Side-chain replacements in a minibinder against immunity protein Imm1

The starting design was a 72-residue helical minibinder modelled against the immunity protein Imm1 from Micrococcales. All structures and outcomes here were computed, not measured, and real binding may differ.

Target sequence: MIVEAPTLLGAVNEGFRTASTGRELGLQSADVDDATLIVVFSGSAEDRRGPFGARISIPRDASDPEWTRWGVVSGLEEWVMYAVVQRIAEEYLTGGAERGSRDADGTLWLQLS

Starting design: SLMEEVGDEFIDDLRRIARYGGNDPELLRIVEEQREAFRRARTLEEFREVFREAARAALELWRRVFELRRAQ

Modelled complex:
């Protein structure tokens, strides 16, 4: 079973809305390319290095071990809300921007571990 | 069981978030509330409901961590 893009993007949007006060980690755009979630976000209001980007692999179907372990037991939407925001928040907080690379459009892409 | 393993791993994630917030007592209280909820779940349906609430709690923990760090 392939994860439907609108469902995934809805979960990402809800996750950022729940985690953000509008001054910390503001979602600017989200898109899906194959099984890669592509997120552009602002950091803290005082962080002028932004905008930031992240590319996150997500479970794609029932044969994916991550889907079997987390997605089936927890539900995909809740897993996406939690896992995506947690990965981005943690990497942003722990120096992912310092290790990242800036593209031609000025987006600083985090290096995710 | 798979439910117990996933629950334990999730609680460890919540504890890690709380550490980023300096183990503020309010953060630790939220983590403990979720841990107790996981312990009470007996069926897959109960576990999924507990996990849904815990996932939102994790996001709330991140919000509070950022607020705490901004205040410094």
């Amino acid at each position: 079973m392939i994860v439907e893009a609108p469902t995934l993007l809805g979960a990402v949007n809800e996750g950022f809305r729940t985690a953000s006060t509008g001054r910390e980690l503001g979602l600017q755009s989200a898109d899906v390319d194959d099984a890669t979630l592509i997120v552009v976000f602002s950091g803290s209001a005082e962080d002028r290095r932004g905008p930031f980007g992240a590319r996150i692999s997500i479970p794609r179907d029932a044969s994916d071990p991550e889907w079997t372990r987390w997605g089936v037991v927890s539900g995909l939407e809740e897993w996406v809300m939690y896992a995506v925001v947690q990965r981005i928040a943690e990497e942003y907080l722990t120096g992912g921007a310092e290790r990242g690379s800036r593209d031609a459009d000025g987006t600083l892409w985090l290096q995710l571990s | 069981s798979l439910m117990e393993e996933v629950g334990d791993e999730f609680i460890d994630d919540l504890r890690r978030i709380a550490r980023y917030g300096g183990n503020d007592p309010e953060l630790l209280r939220i983590v403990e509330e979720q841990r107790e909820a996981f312990r009470r779940a007996r069926t897959l349906e109960e576990f999924r409901e507990v996990f849904r609430e815990a996932a939102r709690a994790a996001l709330e923990l991140w919000r509070r961590v950022f607020e705490l760090r901004r205040a410094q």

The binder lay against the target with its first and third helices. In helix 1, Val6 and Phe10 touched target Trp70, Glu5 and Glu9 formed salt bridges with target Arg69, and Tyr20 reached target Glu90, Leu93 and Thr94. In helix 3, Phe51 sat against target Trp70, Ser74 and Glu78, while Leu59, Trp62 and Phe66 covered a largely nonpolar stretch including target Met81, Val85, Ala89 and Leu93. Each design was compared with its parent sequence, the best one found up to that point.

Design 1. Replacing Val6 with Pro in helix 1 sent computed binding sharply down. Valine had rested on target Arg69 and Trp70, whereas proline made no lasting contact, and nearby binder Leu2 and Glu5 lost contacts too. Proline lacks a backbone NH and may have disturbed the helix. It was not kept.

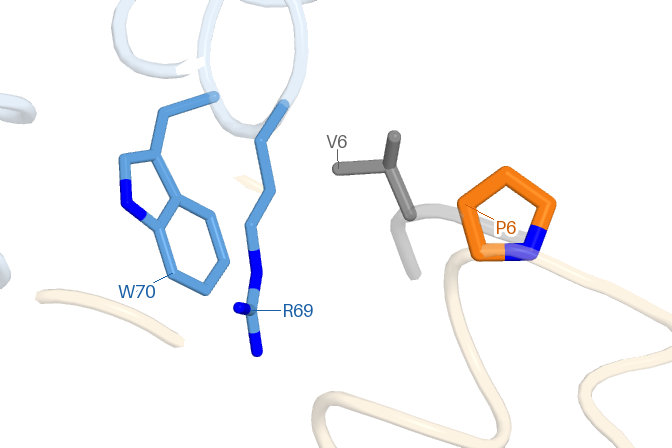
Val6 to Pro beside target Arg69 and Trp70, with the old side chain gray, the new one orange and target residues blue. Here and below, any dashes link polar atoms that lie close in one sampled model; the text goes by what most predictions agree on, which may be fewer bonds.

Design 2. Phe51 to Asn, in helix 3, was expected to enhance affinity. The ring's packing gave way to hydrogen bonds with target Ser74 and the backbone of target Val73, suggesting that a small amide suited this polar spot. Binder Ala55 also gained contact with target Met81, and binder Arg56 a salt bridge with target Glu77. Binder Leu2 and Glu5 lost the same contacts as in design 1, so those were probably dispensable. This became the parent sequence.

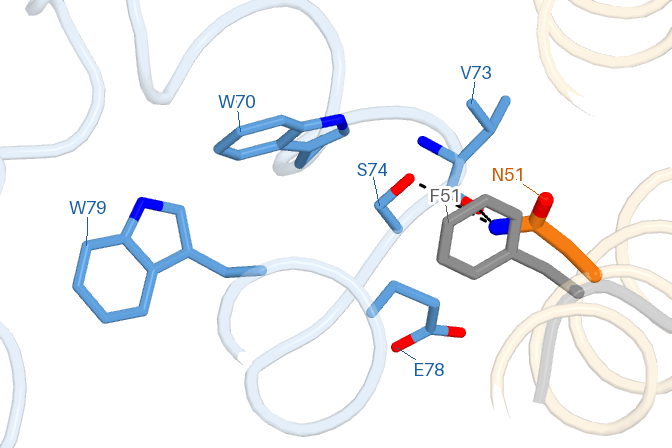
Phe51 to Asn among target Trp70, Val73, Ser74, Glu78 and Trp79.

Design 3. Ala55 to Met with Phe66 to Trp, both in helix 3, underperformed badly in silico. Alanine had fitted against target Glu78 and Met81, and phenylalanine against target Glu24, Leu25, Tyr92 and Leu93. Either larger side chain may have crowded its site, but the complex could not be modelled reliably. Both were discarded.

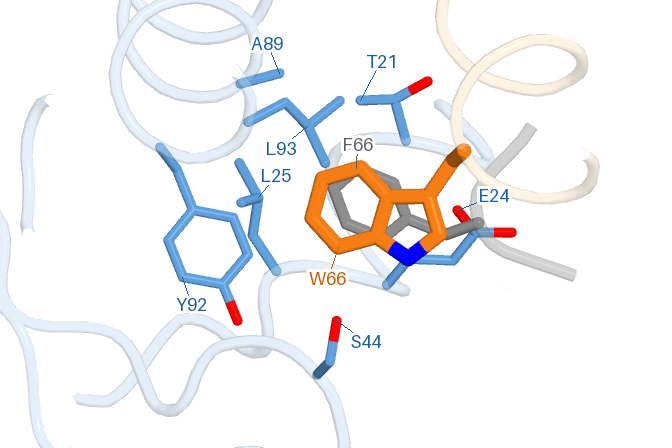
Phe66 to Trp with nearby target residues including Glu24, Leu25, Tyr92 and Leu93.

Design 4. With Asp13 to Ser and Tyr20 to Gln in helix 1, the modelled interaction got much weaker. Aspartate had touched target Tyr82, while tyrosine had hydrogen-bonded to target Glu90 and covered target Leu93 and Thr94. Losing that ring was a plausible cause, although the paired replacements and an uncertain placement left this unresolved. The parent sequence stood.

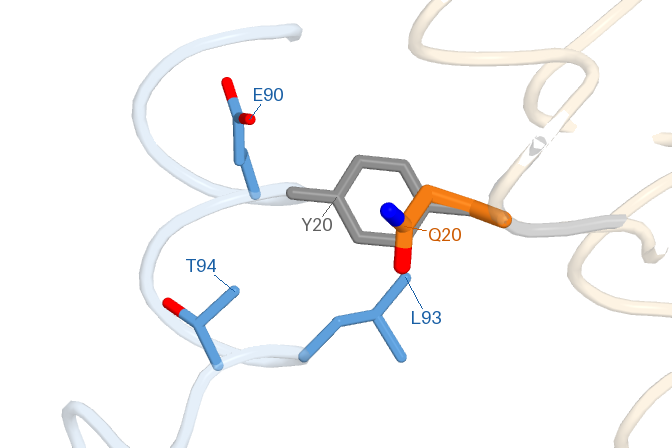
Tyr20 to Gln, laid onto the parent's pose, near target Glu90, Leu93 and Thr94.

Design 5. Phe66 to Ile was expected to reduce affinity greatly and was dropped. No dependable binding arrangement emerged. Isoleucine is also hydrophobic, so the patch around target Leu25, Tyr92 and Leu93 probably needed the reach and flat shape of the phenyl ring.

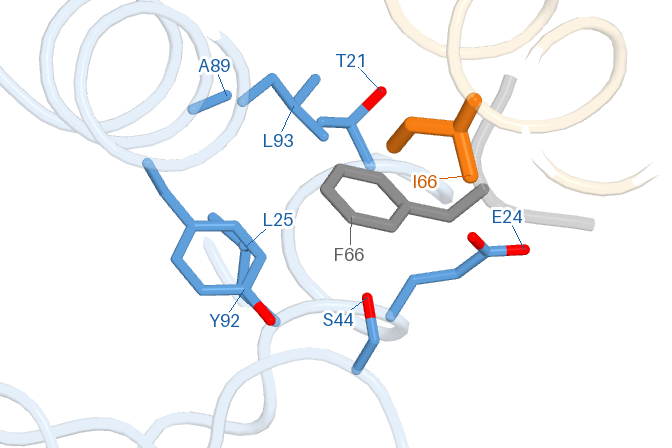
Phe66 to Ile amid target residues including Leu25, Ala89, Tyr92 and Leu93.

Design 6. Phe47 to Ala and Ala55 to Leu, in helix 3, brought computed binding far down. Position 47 lost its hold on target Val73, and Leu55 met target Tyr82 instead of Glu78 and Met81. The binder shifted, gaining backbone hydrogen bonds with target Thr21 but separating its Tyr20 from target Glu90. Either the missing ring or the added bulk could have moved it, and neither replacement was retained.

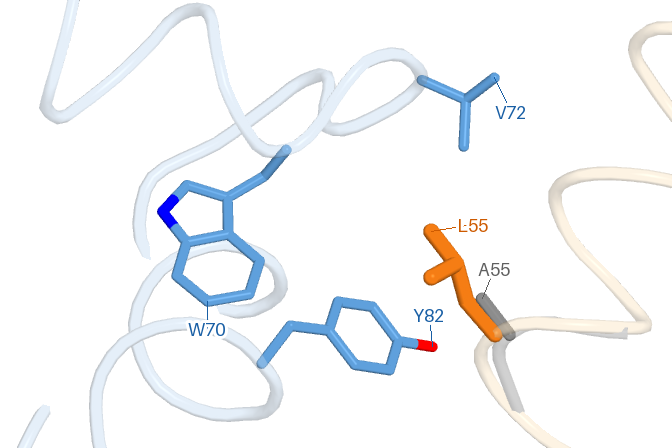
Ala55 to Leu near target Trp70, Val72 and Tyr82, with the old binder laid onto the new pose.

Design 7. Phe10 to Tyr in helix 1, combined with Phe66 to Gln in helix 3, heavily underperformed the parent sequence in silico. Phe10 had only grazed target Ser74, and tyrosine now lay against target Trp70 and Tyr82. Gln66 hydrogen-bonded to target Ser44 and still touched Leu93, but gave up target Glu24, Leu25 and Tyr92. Binder Tyr20 also left target Glu90 and Leu93. The lost packing probably outweighed the gains, and the pair was set aside.

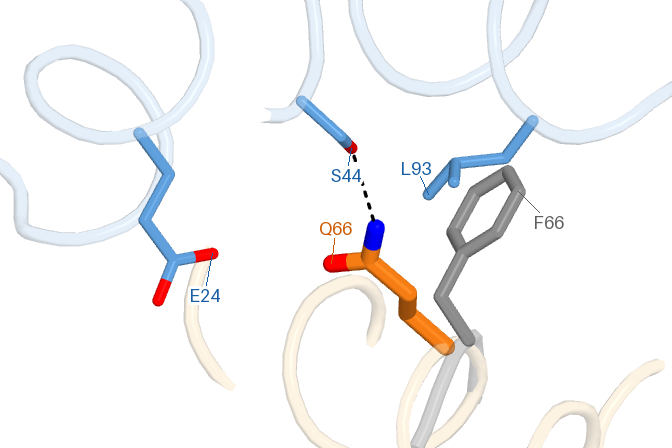
Phe66 to Gln near target Glu24, Ser44 and Leu93, with the old binder superposed on the new pose.

Design 8. Ile17 to Val in helix 1 and Ala55 to Glu in helix 3 made the modelled interaction far weaker. Isoleucine had merely brushed target Gln86, whereas alanine had sat against target Glu78, where a glutamate could bring both crowding and charge repulsion. No trustworthy placement was available to check that inference. The parent sequence was unchanged.

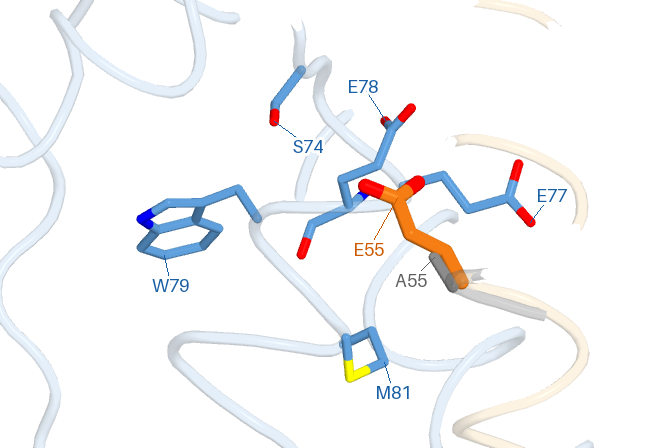
Ala55 to Glu, laid onto the parent's pose, near target Glu77, Glu78 and Met81.

Design 9. After Arg63 to Tyr in helix 3, computed binding went down steeply. Arginine had run along target Ala19, Ser20 and Thr21, while tyrosine leaned on target Thr21 and Glu24. Binder Tyr20 again lost target Glu90 and Leu93. A rigid ring may have followed this loop less well than a flexible chain, and arginine stayed.

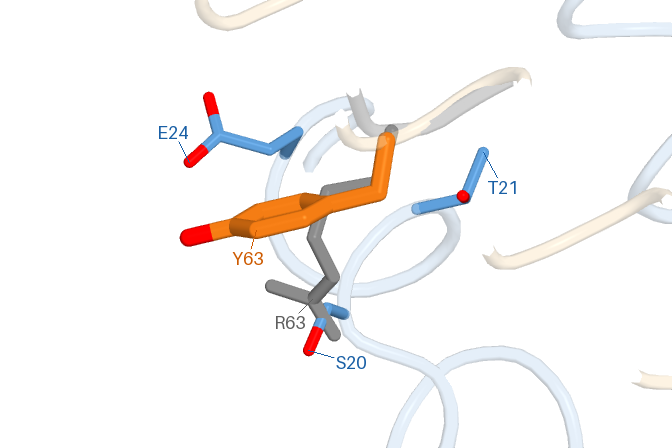
Arg63 to Tyr beside target Ser20, Thr21 and Glu24, with the old binder laid onto the new pose.

Design 10. Leu59 to Met plus Arg70 to Lys, in helix 3, was expected to reduce affinity severely. Leucine had nestled among target Gly15, Thr18, Ala19, Met81 and Val85, and arginine had formed a salt bridge with target Glu24. Although both replacements were conservative, the binder could no longer be placed with confidence. The pocket may have preferred leucine's branched shape, but neither change was isolated. Both were dropped.

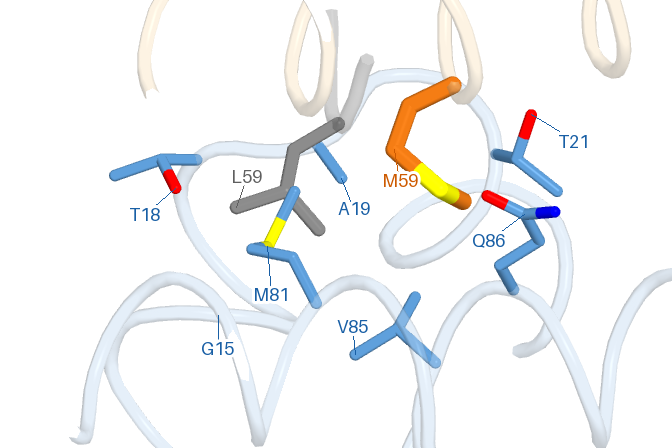
Leu59 to Met among target residues including Gly15, Thr18, Ala19, Met81 and Val85.

Design 11. Phe10 to Leu in helix 1 underperformed in silico by a wide margin and was not kept. Leucine touched target Trp70, in place of phenylalanine's glancing contact with target Ser74. Binder Asp13 lost its packing with target Tyr82, as did binder Arg56 with target Glu77. These small changes did not explain so large a drop.

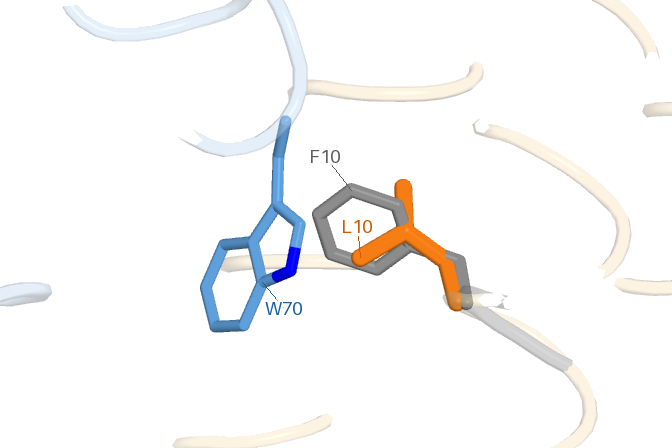
Phe10 to Leu beside target Trp70, with the old binder superposed on the new pose.

Design 12. Arg70 to Trp, near the end of the binder's helix 3, left computed binding about the same. The salt bridge with target Glu24 was exchanged for a hydrogen bond to it and packing against target Arg23 and Glu24, while a few contacts elsewhere lapsed. Gains and losses apparently balanced, and the parent sequence kept arginine.

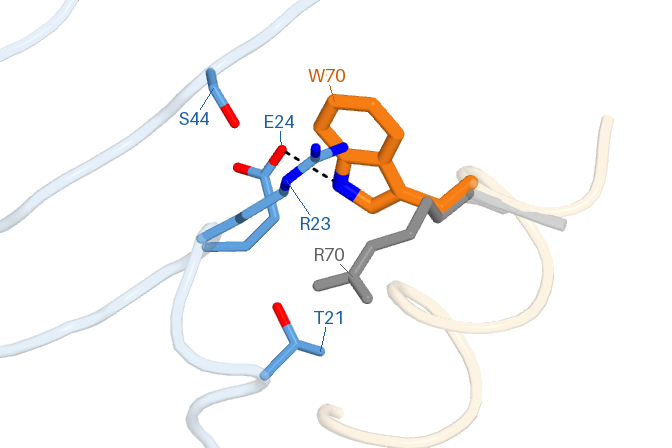
Binder Arg70 to Trp near target Thr21, Arg23, Glu24 and Ser44.

Design 13. With Asp13 to Asn in helix 1 and Glu60 to Leu in helix 3, the modelled interaction got stronger. Asparagine stayed against target Tyr82 and added a hydrogen bond to target Gln86. Leucine settled on target Thr18, which glutamate had hardly reached. Binder Phe66 gained target Ala89, though binder Arg56 lost its salt bridge with target Glu77. Better local fit, or less negative charge facing an acidic target, may have helped, but the replacements' contributions could not be separated. Both entered the parent sequence.

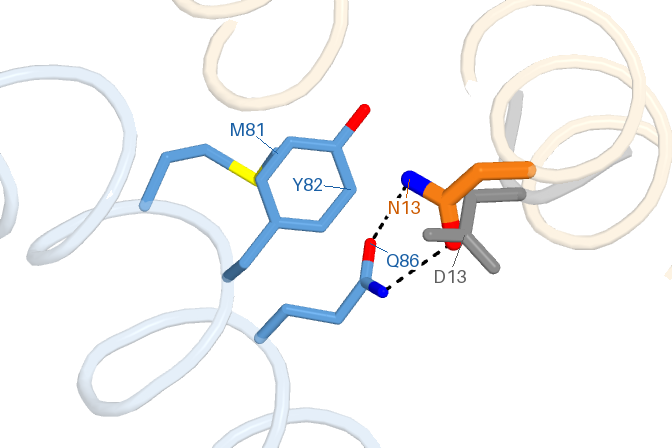
Asp13 to Asn beside target Met81, Tyr82 and Gln86.

Design 14. Phe47 to Gly and Arg69 to Tyr, in the binder's helix 3, were expected to reduce affinity. Glycine gave up the contact with target Val73, while tyrosine touched target Leu93 as arginine had. Binder Arg63 also lost a hydrogen bond to the backbone of target Arg17. The missing ring and glycine's flexibility were plausible, unproven causes. Neither replacement was carried forward.

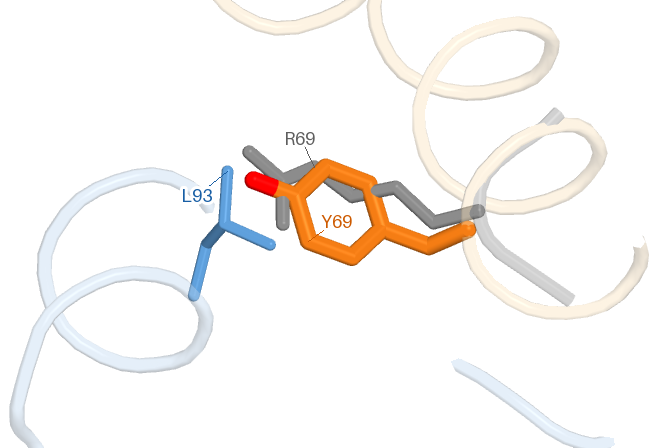
Binder Arg69 to Tyr next to target Leu93.

Design 15. Arg52 to His with Ala58 to Glu, in helix 3, drove computed binding far down. Arginine had made a salt bridge with target Glu77 and a backbone hydrogen bond with target Glu78, and alanine had touched target Met81. The new complex was too uncertain to interpret, but removing a positive charge and adding a negative one probably suited this acidic region poorly. The parent sequence remained.

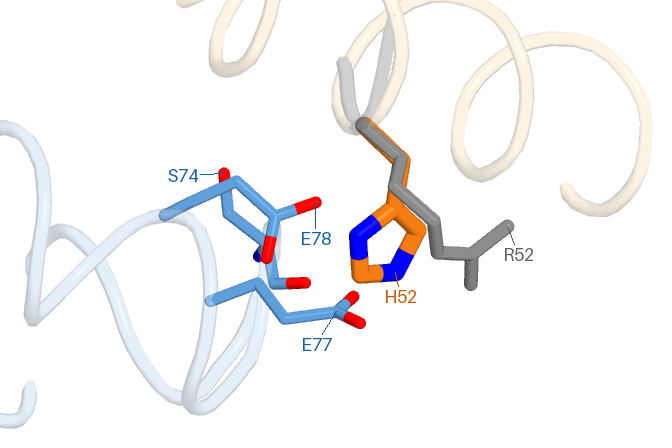
Arg52 to His, laid onto the parent's pose, near target Ser74, Glu77 and Glu78.

Design 16. Leu59 to Gln and Arg63 to Asn, in helix 3, left the modelled interaction much weaker. Of leucine's pocket, glutamine retained only target Ala19, adding a backbone hydrogen bond with target Ser20. Arginine had hydrogen-bonded to the backbone of target Arg17, Thr18 and Ser20, whereas the shorter asparagine just skimmed Ser20. Both losses may have mattered, and the pair was discarded.

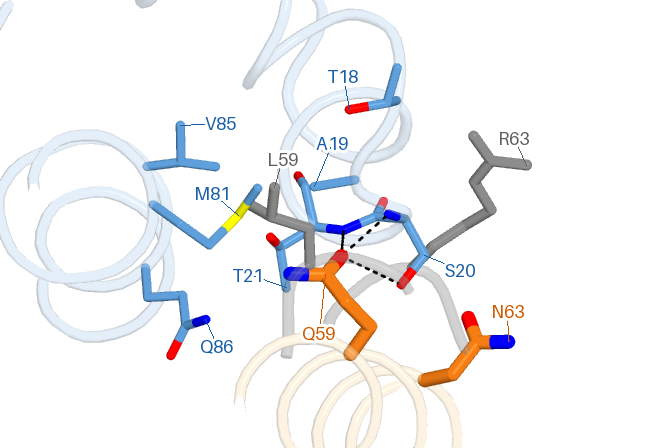
Leu59 to Gln and Arg63 to Asn with target residues including Thr18, Ala19, Ser20, Met81 and Val85.

The best overall was design 13, carrying Asp13 to Asn, Phe51 to Asn and Glu60 to Leu. It far outperformed the starting design in silico, and its interface was predicted with confidence.

Final design: SLMEEVGDEFIDNLRRIARYGGNDPELLRIVEEQREAFRRARTLEEFREVNREAARAALLLWRRVFELRRAQ

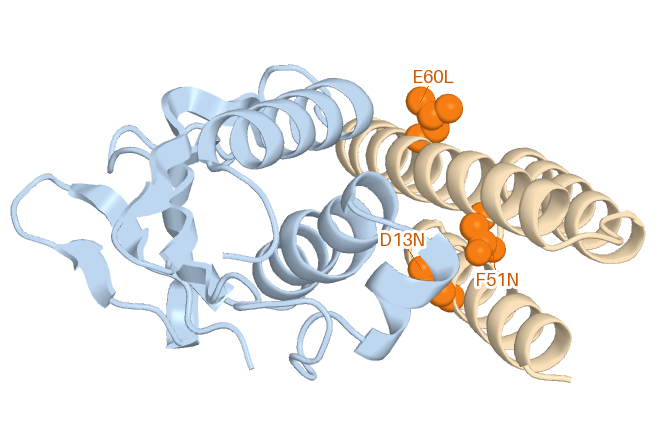
The final complex, with the target pale blue, the binder pale orange and the side chains that differ from the start as orange spheres.

Against Imm1, the predictions favored a closely fitted nonpolar core on the binder: Leu59 between target Ala19, Met81 and Val85, Phe66 against target Leu25, Tyr92 and Leu93, and the rings of Tyr20 and the untested Trp62 around target Glu90. They preferred a small hydrogen-bonding amide at binder position 51, the only gain traced to a single replacement, and Asn13 with Leu60 as a pair. They also favored keeping binder Phe10, Arg63 along the target loop and, on evidence from paired replacements, Phe47 on target Val73, Arg52 facing target Glu77 and small alanines at 55 and 58. Binder position 70 accepted either arginine or tryptophan. The changes to avoid, by these predictions, were proline at binder position 6, reshaping the side chains at 59 or 66, and probably extra bulk or negative charge near target Glu78 and Met81.